# A nanobody against a bacterial ABM domain-containing protein

The target was a bacterial ABM domain-containing protein, and the sequence used may represent just one domain of it. The site was a mostly helical surface in which arginines and glutamates lay among leucines.

Target sequence: MTACFAVIFTSTRTEGDNGYAEAAERMDLLVREQPGFLGVESVRGADGVGITVSYWQSEAAILAWRQHPEHRLIQERGRLQWYSAFHTRVCKVEREYRFSL

Starting nanobody (VHH): EVQLLESGGGEVQPGGSLRLSCAASGFTFSKYFMSWYRQAPGKQREWVSVILDTGLAQHAESVKGRFTISRDNAKNTLYLQMSSLRAEDTAVYYCVRPRDDDSEEYTAEDRYWGQGTLVTVKP

Backbone model:
């Protein structure tokens, strides 16, 4: 693997589930099947602020996922119902370092 | 100029059906996601459904299974087929052109609202 890209999605949830948990579970299953997907990490604080970082082999893989019909629909639903704010950053990973006990 | 003109509202008995229409003009209808919203008396506007340019659709949990959004790109018309209507469905229904998400930047200014059509479900 000669390149790795990260997509950082930071968001603030609105109140209520409104079908979010089910949709997020579906998206988690679907994204793992996408060409070039490498992994995802996600957390959400009690204040509703969440950060999701997904990892990809290429920018082309990121674009293909953004354009996926089910993903586009879920993104629109997020803008309409689930998020009061969000932003997305596309990053190239230049260095990686691991530690574990 | 973007115009969205809703029609098809009216009074209906519980369990009844209505089909709402929205005539769109002033933009390339087939390129845009389209949505329905509603506002009941004393309540905030709430999202009802959305349909992609491809025809893939989603509905709010409160109407899933009872309402069906559809579109006819040749006629520049958005539809909402409502069935099994309940008193809580009484609201003004709005046709909405949602934000254009083809850009990498988020913009709230892309939304356009119709004038609305009233649906009243009576006992």
């Amino acid at each position: 693997m000669t390149a790795c890209f990260a997509v950082i999605f930071t968001s603030t949830r609105t109140e209520g589930d409104n079908g979010y948990a089910e949709a997020a579970e579906r998206m988690d299953l679907l994204v793992r099947e996408q060409p070039g997907f490498l992994g995802v990490e996600s957390v959400r604080g009690a204040d509703g602020v969440g950060i999701t970082v997904s990892y990809w082999q290429s920018e082309a893989a990121i674009l293909a996922w953004r354009q996926h019909p089910e993903h586009r629909l879920i993104q629109e639903r997020g803008r309409l119902q689930w998020y009061s704010a969000f932003h997305t950053r596309v990053c190239k990973v230049e260095r990686e370092y691991r530690f574990s006990l | 100029e973007v115009q969205l003109l809703e029609s098809g509202g009216g009074e209906v008995q519980p369990g009844g059906s209505l089909r709402l229409s929205c005539a769109a003009s002033g933009f390339t209808f087939s390129k845009y996601f389209m949505s329905w919203y509603r506002q009941a008396p004393g309540k905030q506007r709430e999202w009802v459904s959305v349909i992609l340019d491809t025809g893939l659709a989603q509905h709010a949990e409160s109407v899933k299974g009872r309402f069906t959004i559809s579109r006819d790109n040749a006629k520049n018309t958005l539809y909402l087929q409502m069935s099994s209507l309940r008193a809580e469905d009484t609201a003004v229904y709005y046709c909405v052109r949602p934000r254009d998400d083809d850009s990498e930047e988020y913009t709230a200014e892309d939304r356009y609202w119709g004038q609305g059509t009233l649906v009243t479900v009576k006992p």

All structures and outcomes described here were computed, not measured, and remain unverified predictions. Residues are numbered sequentially along each chain, not by an antibody scheme.

In the starting model, the binder's framework residues Tyr37 and Trp47 covered target Leu80. CDR2 lay around target Pro69 and Leu73, CDR1 met Arg72 and Glu76, and CDR3 reached Arg79.

## CDR3 beside target Arg79

The first variant, Asp101→Glu + Asp102→Tyr, altered neighbouring CDR3 residues. Asp101 formed a salt bridge with target Arg79, while Asp102 had no consistent partner. With these mutations, the modelled complex seemed more loosely bound, and the starting design remained the running best. The variant could not be placed reliably on the target. A longer acid at 101 or a bulky, uncharged ring at 102 may have disturbed the loop, but their effects could not be separated.

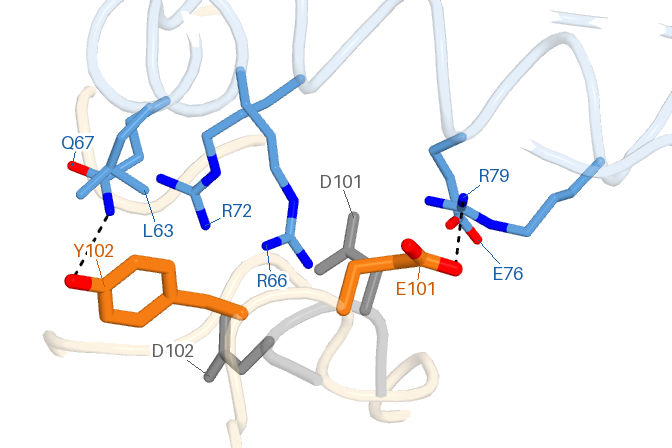
Asp101→Glu + Asp102→Tyr, with old side chains in gray, new ones in orange, and target residues including Arg66, Arg72, Glu76 and Arg79 in blue. Only one of the repeated predictions is pictured each time, with dashes for its possible hydrogen bonds; only those that persist from model to model count as bonds in the text.

## CDR2 across target Arg72, Leu73 and Arg77

Thr54→Asp + Gln58→Asp put two acids into CDR2. Thr54 had no lasting contact with the target, whereas Gln58 rested against target Leu73 and hydrogen-bonded to Arg77. The variant showed greatly improved predicted binding and became the running best. Asp54 formed a salt bridge with target Arg72, and Asp58 formed one with Arg77 while lying against both that residue and Leu73. Binder Leu52 shifted from target Pro69 to Arg72, and binder Lys64 came close to the similarly charged Arg77. Pairing the arginines with carboxylates probably outweighed that repulsion, although neither mutation was tested alone.

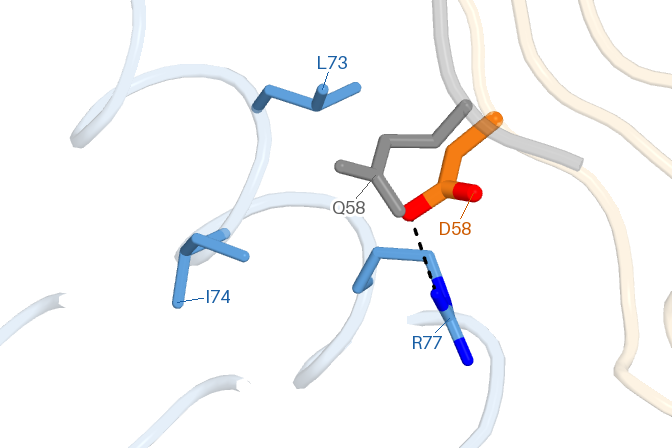
Gln58→Asp, shown with target Leu73, Ile74 and Arg77.

Leu52→Gly removed the CDR2 side chain that now lay against target Arg72 and Leu73. The predicted call was no real difference, and leucine was kept. Glycine made no steady contact, and the model lost both the bridge from binder Asp54 to Arg72 and the contact of binder Asp58 with Leu73. However, binder Phe33 reached target Leu73 and binder Leu56 touched target Glu70, which may have compensated.

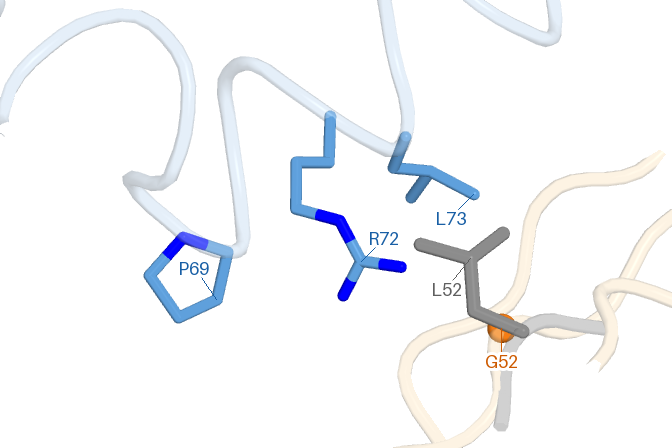
Leu52→Gly, shown with target Pro69, Arg72 and Leu73.

Asp58→Glu lengthened the binder acid that touched target Leu73 and paired with Arg77. Predicted binding worsened sharply, so aspartate stayed. No dependable arrangement of the complex emerged. Because the charge was unchanged, the result suggested a geometric requirement: an extra methylene may have carried the carboxylate beyond its best position against the arginine.

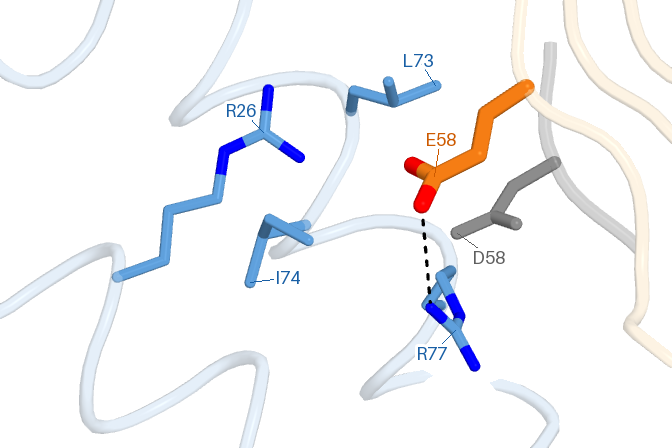
Asp58→Glu, shown with target Arg26, Leu73, Ile74 and Arg77.

## CDR1 and the loops around it

Phe33→Lys + Ala57→Met changed CDR1 and CDR2 together. Phe33 lay against target Arg72 and Glu76, and Ala57 only grazed Leu73. The variant was predicted to bind far less strongly than the running best and was dropped. Its position on the target was too uncertain for contacts to be assigned. Replacing an aromatic ring with a positive charge beside Arg72 was a plausible cause, though the larger side chain at 57 could also have contributed.

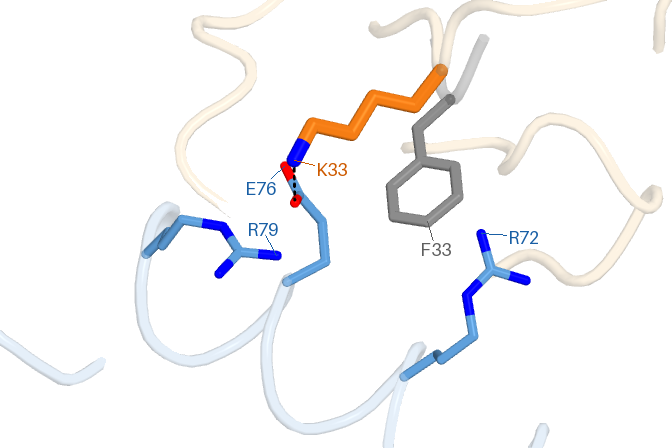
Phe33→Lys, shown with target Arg72, Glu76 and Arg79.

Glu109→Asp shortened a CDR3 acid that had no regular contact with the target. With this mutation, the modelled complex seemed about as tightly bound, and the running best stood. Aspartate also stayed clear of the target, so a change that preserved the charge probably had little to disturb.

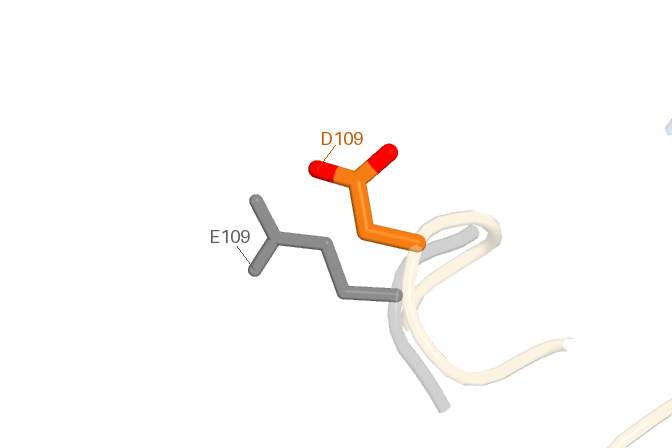
Glu109→Asp, with no target residue near enough to be drawn.

Phe33→Trp enlarged the binder ring that rested on target Arg72 and Glu76. The variant showed reduced predicted binding and was not kept. Tryptophan touched the same residues, so the contacts did not explain the loss. The larger indole may simply have fitted less well against their side chains.

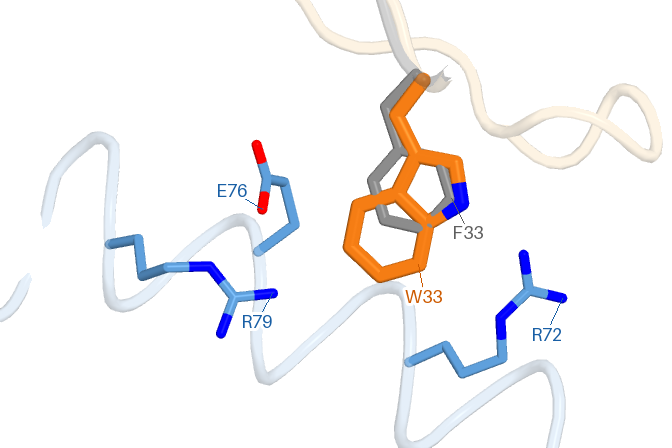
Phe33→Trp, shown with target Arg72, Glu76 and Arg79.

Tyr106→Gln replaced a CDR3 ring that leaned against target Arg79. The computed call was essentially no difference, and tyrosine was retained. Glutamine did not maintain the contact, which suggested that the ring had contributed little to the interface.

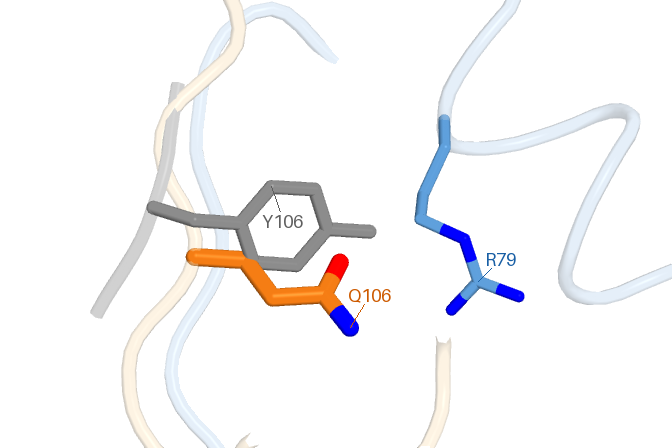
Tyr106→Gln, shown with target Arg79.

Phe33→Trp + Tyr106→Glu changed both of these binder aromatics, the first lying on target Arg72 and Glu76 and the second on Arg79. Binding worsened in the prediction, and neither mutation was carried forward. Trp33 kept the same partners and binder Leu56 gained contact with target Leu73, but Glu106 formed no stable pair with Arg79 despite its opposite charge. Since tryptophan alone had also fared worse, it could have accounted for the result.

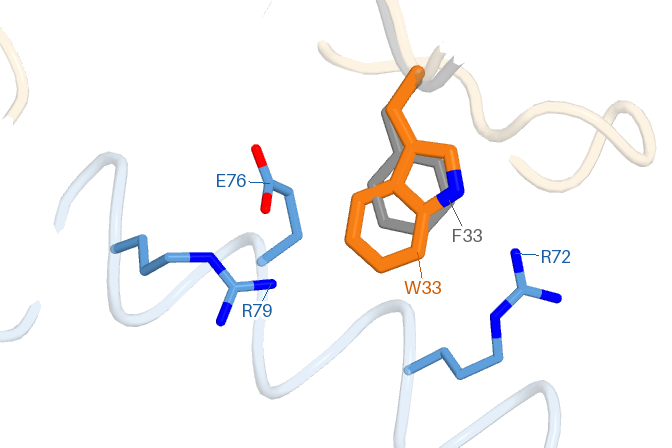
Phe33→Trp in the double variant, shown with target Arg72, Glu76 and Arg79.

## CDR2 near target Pro69 and Arg72

Leu56→Met exchanged a branched CDR2 side chain, which touched target Pro69, for a longer, unbranched one. In the model, the variant seemed to bind more strongly than the running best, and it took that place. Met56 kept the Pro69 contact and extended over target Glu70 and Leu73. Its flexibility probably let it follow the helix surface and cover more nonpolar area than leucine could.

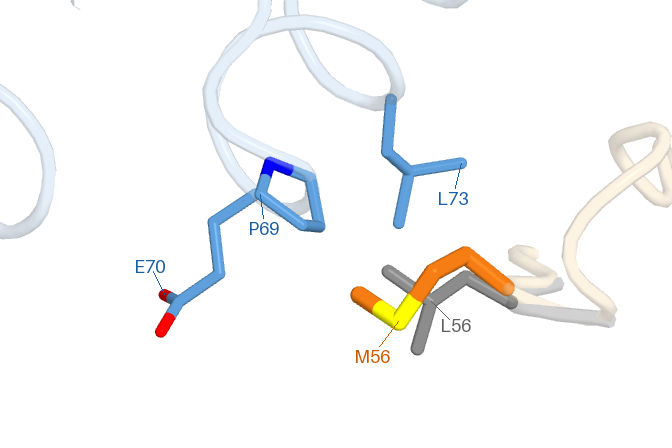
Leu56→Met, shown with target Pro69, Glu70 and Leu73.

Asp53→Arg reversed the charge of a CDR2 residue that formed a salt bridge with target Arg72. With this mutation, the predicted complex seemed much more loosely bound, and Asp53 was kept. The model gave no trustworthy binding geometry. The likely reason was that an attraction to Arg72 had become a repulsion, with added bulk as well.

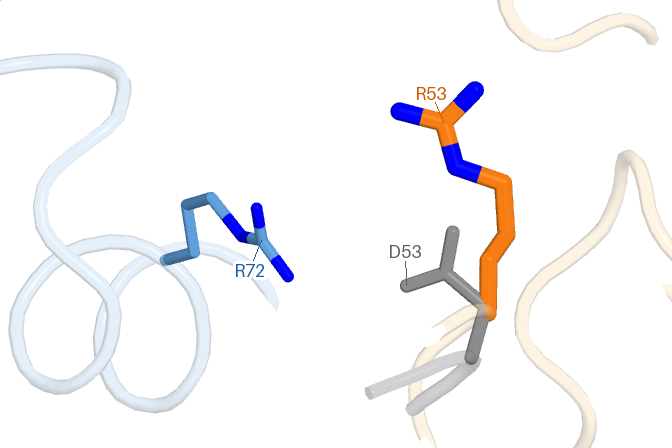
Asp53→Arg, shown with target Arg72.

## CDR3 over target Glu76, Arg79 and Leu80

Pro98→Leu changed a residue near the start of CDR3 that had no persistent target contact. The variant showed improved predicted binding and became the running best. Leu98 settled against target Leu80. Elsewhere in the loop, Asp101 gained a salt bridge with target Arg72, and Arg99 gained one with target Glu76 while also approaching the positive Arg79. The benefit may have come both from the new hydrophobic contact and from letting the loop adjust once proline no longer constrained its backbone.

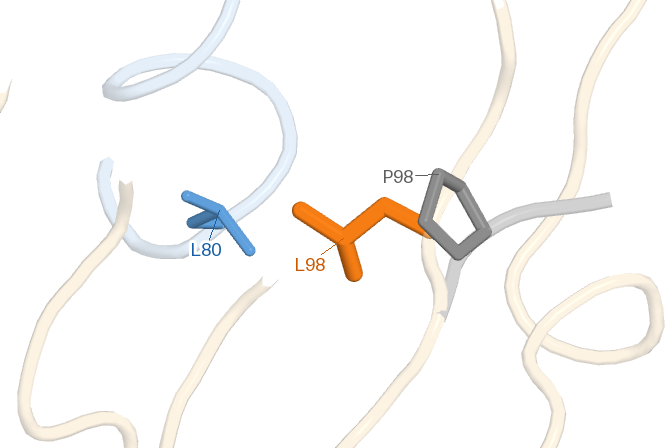
Pro98→Leu, shown with target Leu80.

Arg99→Asp + Arg111→Val replaced two CDR3 arginines. Arg99 paired with target Glu76 close to Arg79, and Arg111 hydrogen-bonded to the backbone of Arg79. The call on predicted binding was worse, so both arginines stayed. Neither replacement engaged the target consistently, and binder Asp101 lost its bridge to target Arg72. Any relief from repulsion near Arg79 apparently failed to repay the lost polar contacts, though the cost could not be assigned to either mutation.

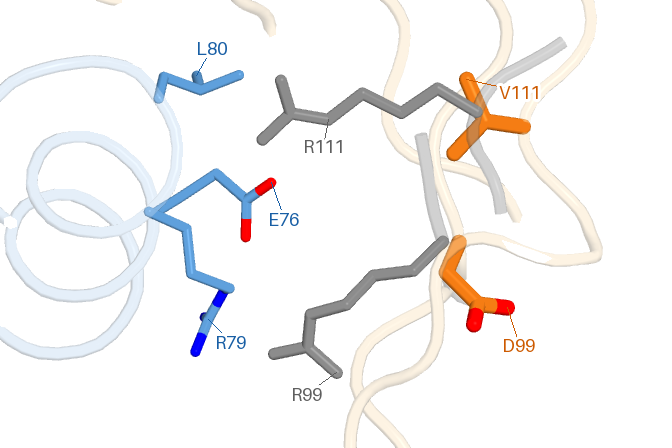
Arg99→Asp + Arg111→Val, shown with target Glu76, Arg79 and Leu80.

## The target helix from Arg72 to Arg77

Leu52→Tyr + Asp58→Arg altered two CDR2 positions. Leu52 by then touched target Arg72, Leu73 and Glu76, while Asp58 lay against Leu73 and paired with Arg77. Predicted binding fell steeply, and the running best was unchanged. The variant found no well-defined position on the target. An arginine facing Arg77 probably repelled it, consistent with the earlier sensitivity of position 58, but crowding by tyrosine could not be excluded.

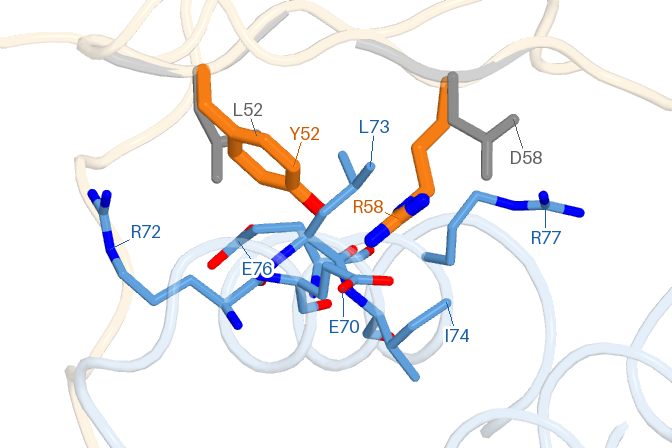
Leu52→Tyr + Asp58→Arg laid onto the earlier design's pose, shown with target residues including Arg72, Leu73, Glu76 and Arg77.

Phe33→Leu put a smaller, aliphatic side chain where the CDR1 ring met target Arg72 and Glu76. The modelled variant seemed to bind less strongly than the running best and was set aside. Leu33 reached only Glu76, and the bridge between binder Asp101 and target Arg72 disappeared. Together with the tryptophan result, this suggested that the position depended on size and shape as well as hydrophobicity.

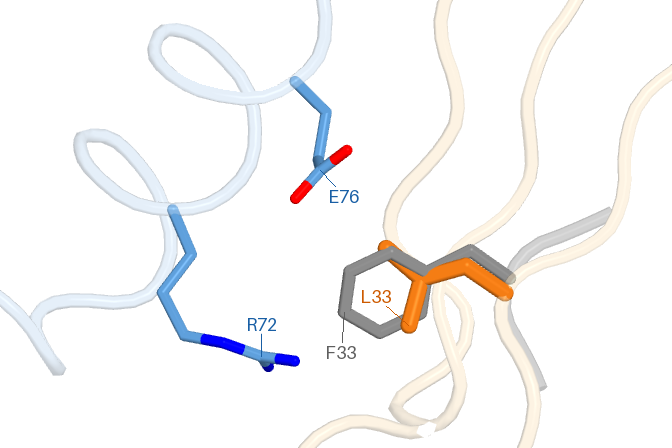
Phe33→Leu, shown with target Arg72 and Glu76.

Asp58→Gln + Arg99→Glu changed the binder's salt-bridge partners for target Arg77 and Glu76, respectively. With these mutations, the computed complex seemed far more loosely bound, and neither was kept. Gln58 still lay against target Leu73 and Arg77 but offered a hydrogen bond in place of the salt bridge, and Glu99 found no steady partner. Binder Asp101 also lost its bridge to target Arg72. Binder Leu98 gained contact with Glu76 and binder Lys64 was no longer near Arg77, but the lost charge pairs probably outweighed both changes.

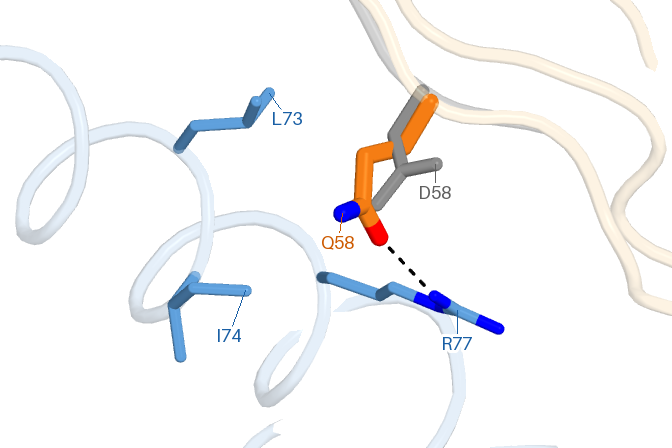
Asp58→Gln, shown with target Leu73, Ile74 and Arg77.

## The whole interface

The best design of the series carried Thr54→Asp + Leu56→Met + Gln58→Asp + Pro98→Leu. It was predicted to bind far better than the start, and its interface was modelled with confidence.

Final sequence: EVQLLESGGGEVQPGGSLRLSCAASGFTFSKYFMSWYRQAPGKQREWVSVILDDGMADHAESVKGRFTISRDNAKNTLYLQMSSLRAEDTAVYYCVRLRDDDSEEYTAEDRYWGQGTLVTVKP

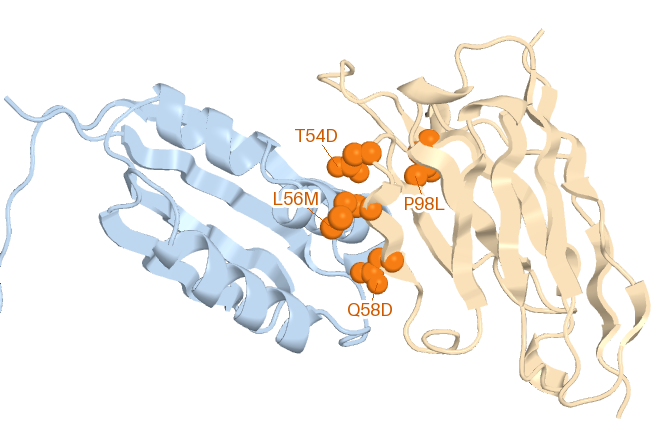
The final complex, with the target in pale blue, the binder in pale orange and the side chains that differ from the start as orange spheres.

The predictions favored a binder that met the target's arginines with short acids: Asp53, Asp54 and Asp101 around target Arg72, and Asp58 against Arg77. They also favored keeping the CDR3 arginines, with Arg99 paired to target Glu76 and Arg111 bonded to the backbone of Arg79, although neither was changed alone.

Among the nonpolar contacts, the models preferred a phenyl ring at binder position 33 over target Arg72 and Glu76, a flexible methionine at 56 across Pro69, Glu70 and Leu73, and a leucine at 98, which joined framework Tyr37, Trp47 and Val50 around target Leu80. Binder positions 52, 106 and 109 tolerated the single mutations tried.

The predictions argued against positive side chains facing target Arg72 or Arg77, a longer acid at binder position 58, and either tryptophan or leucine at 33. On the less direct evidence of paired mutations, they also disfavored a neutral residue at 58 and an acid at 99.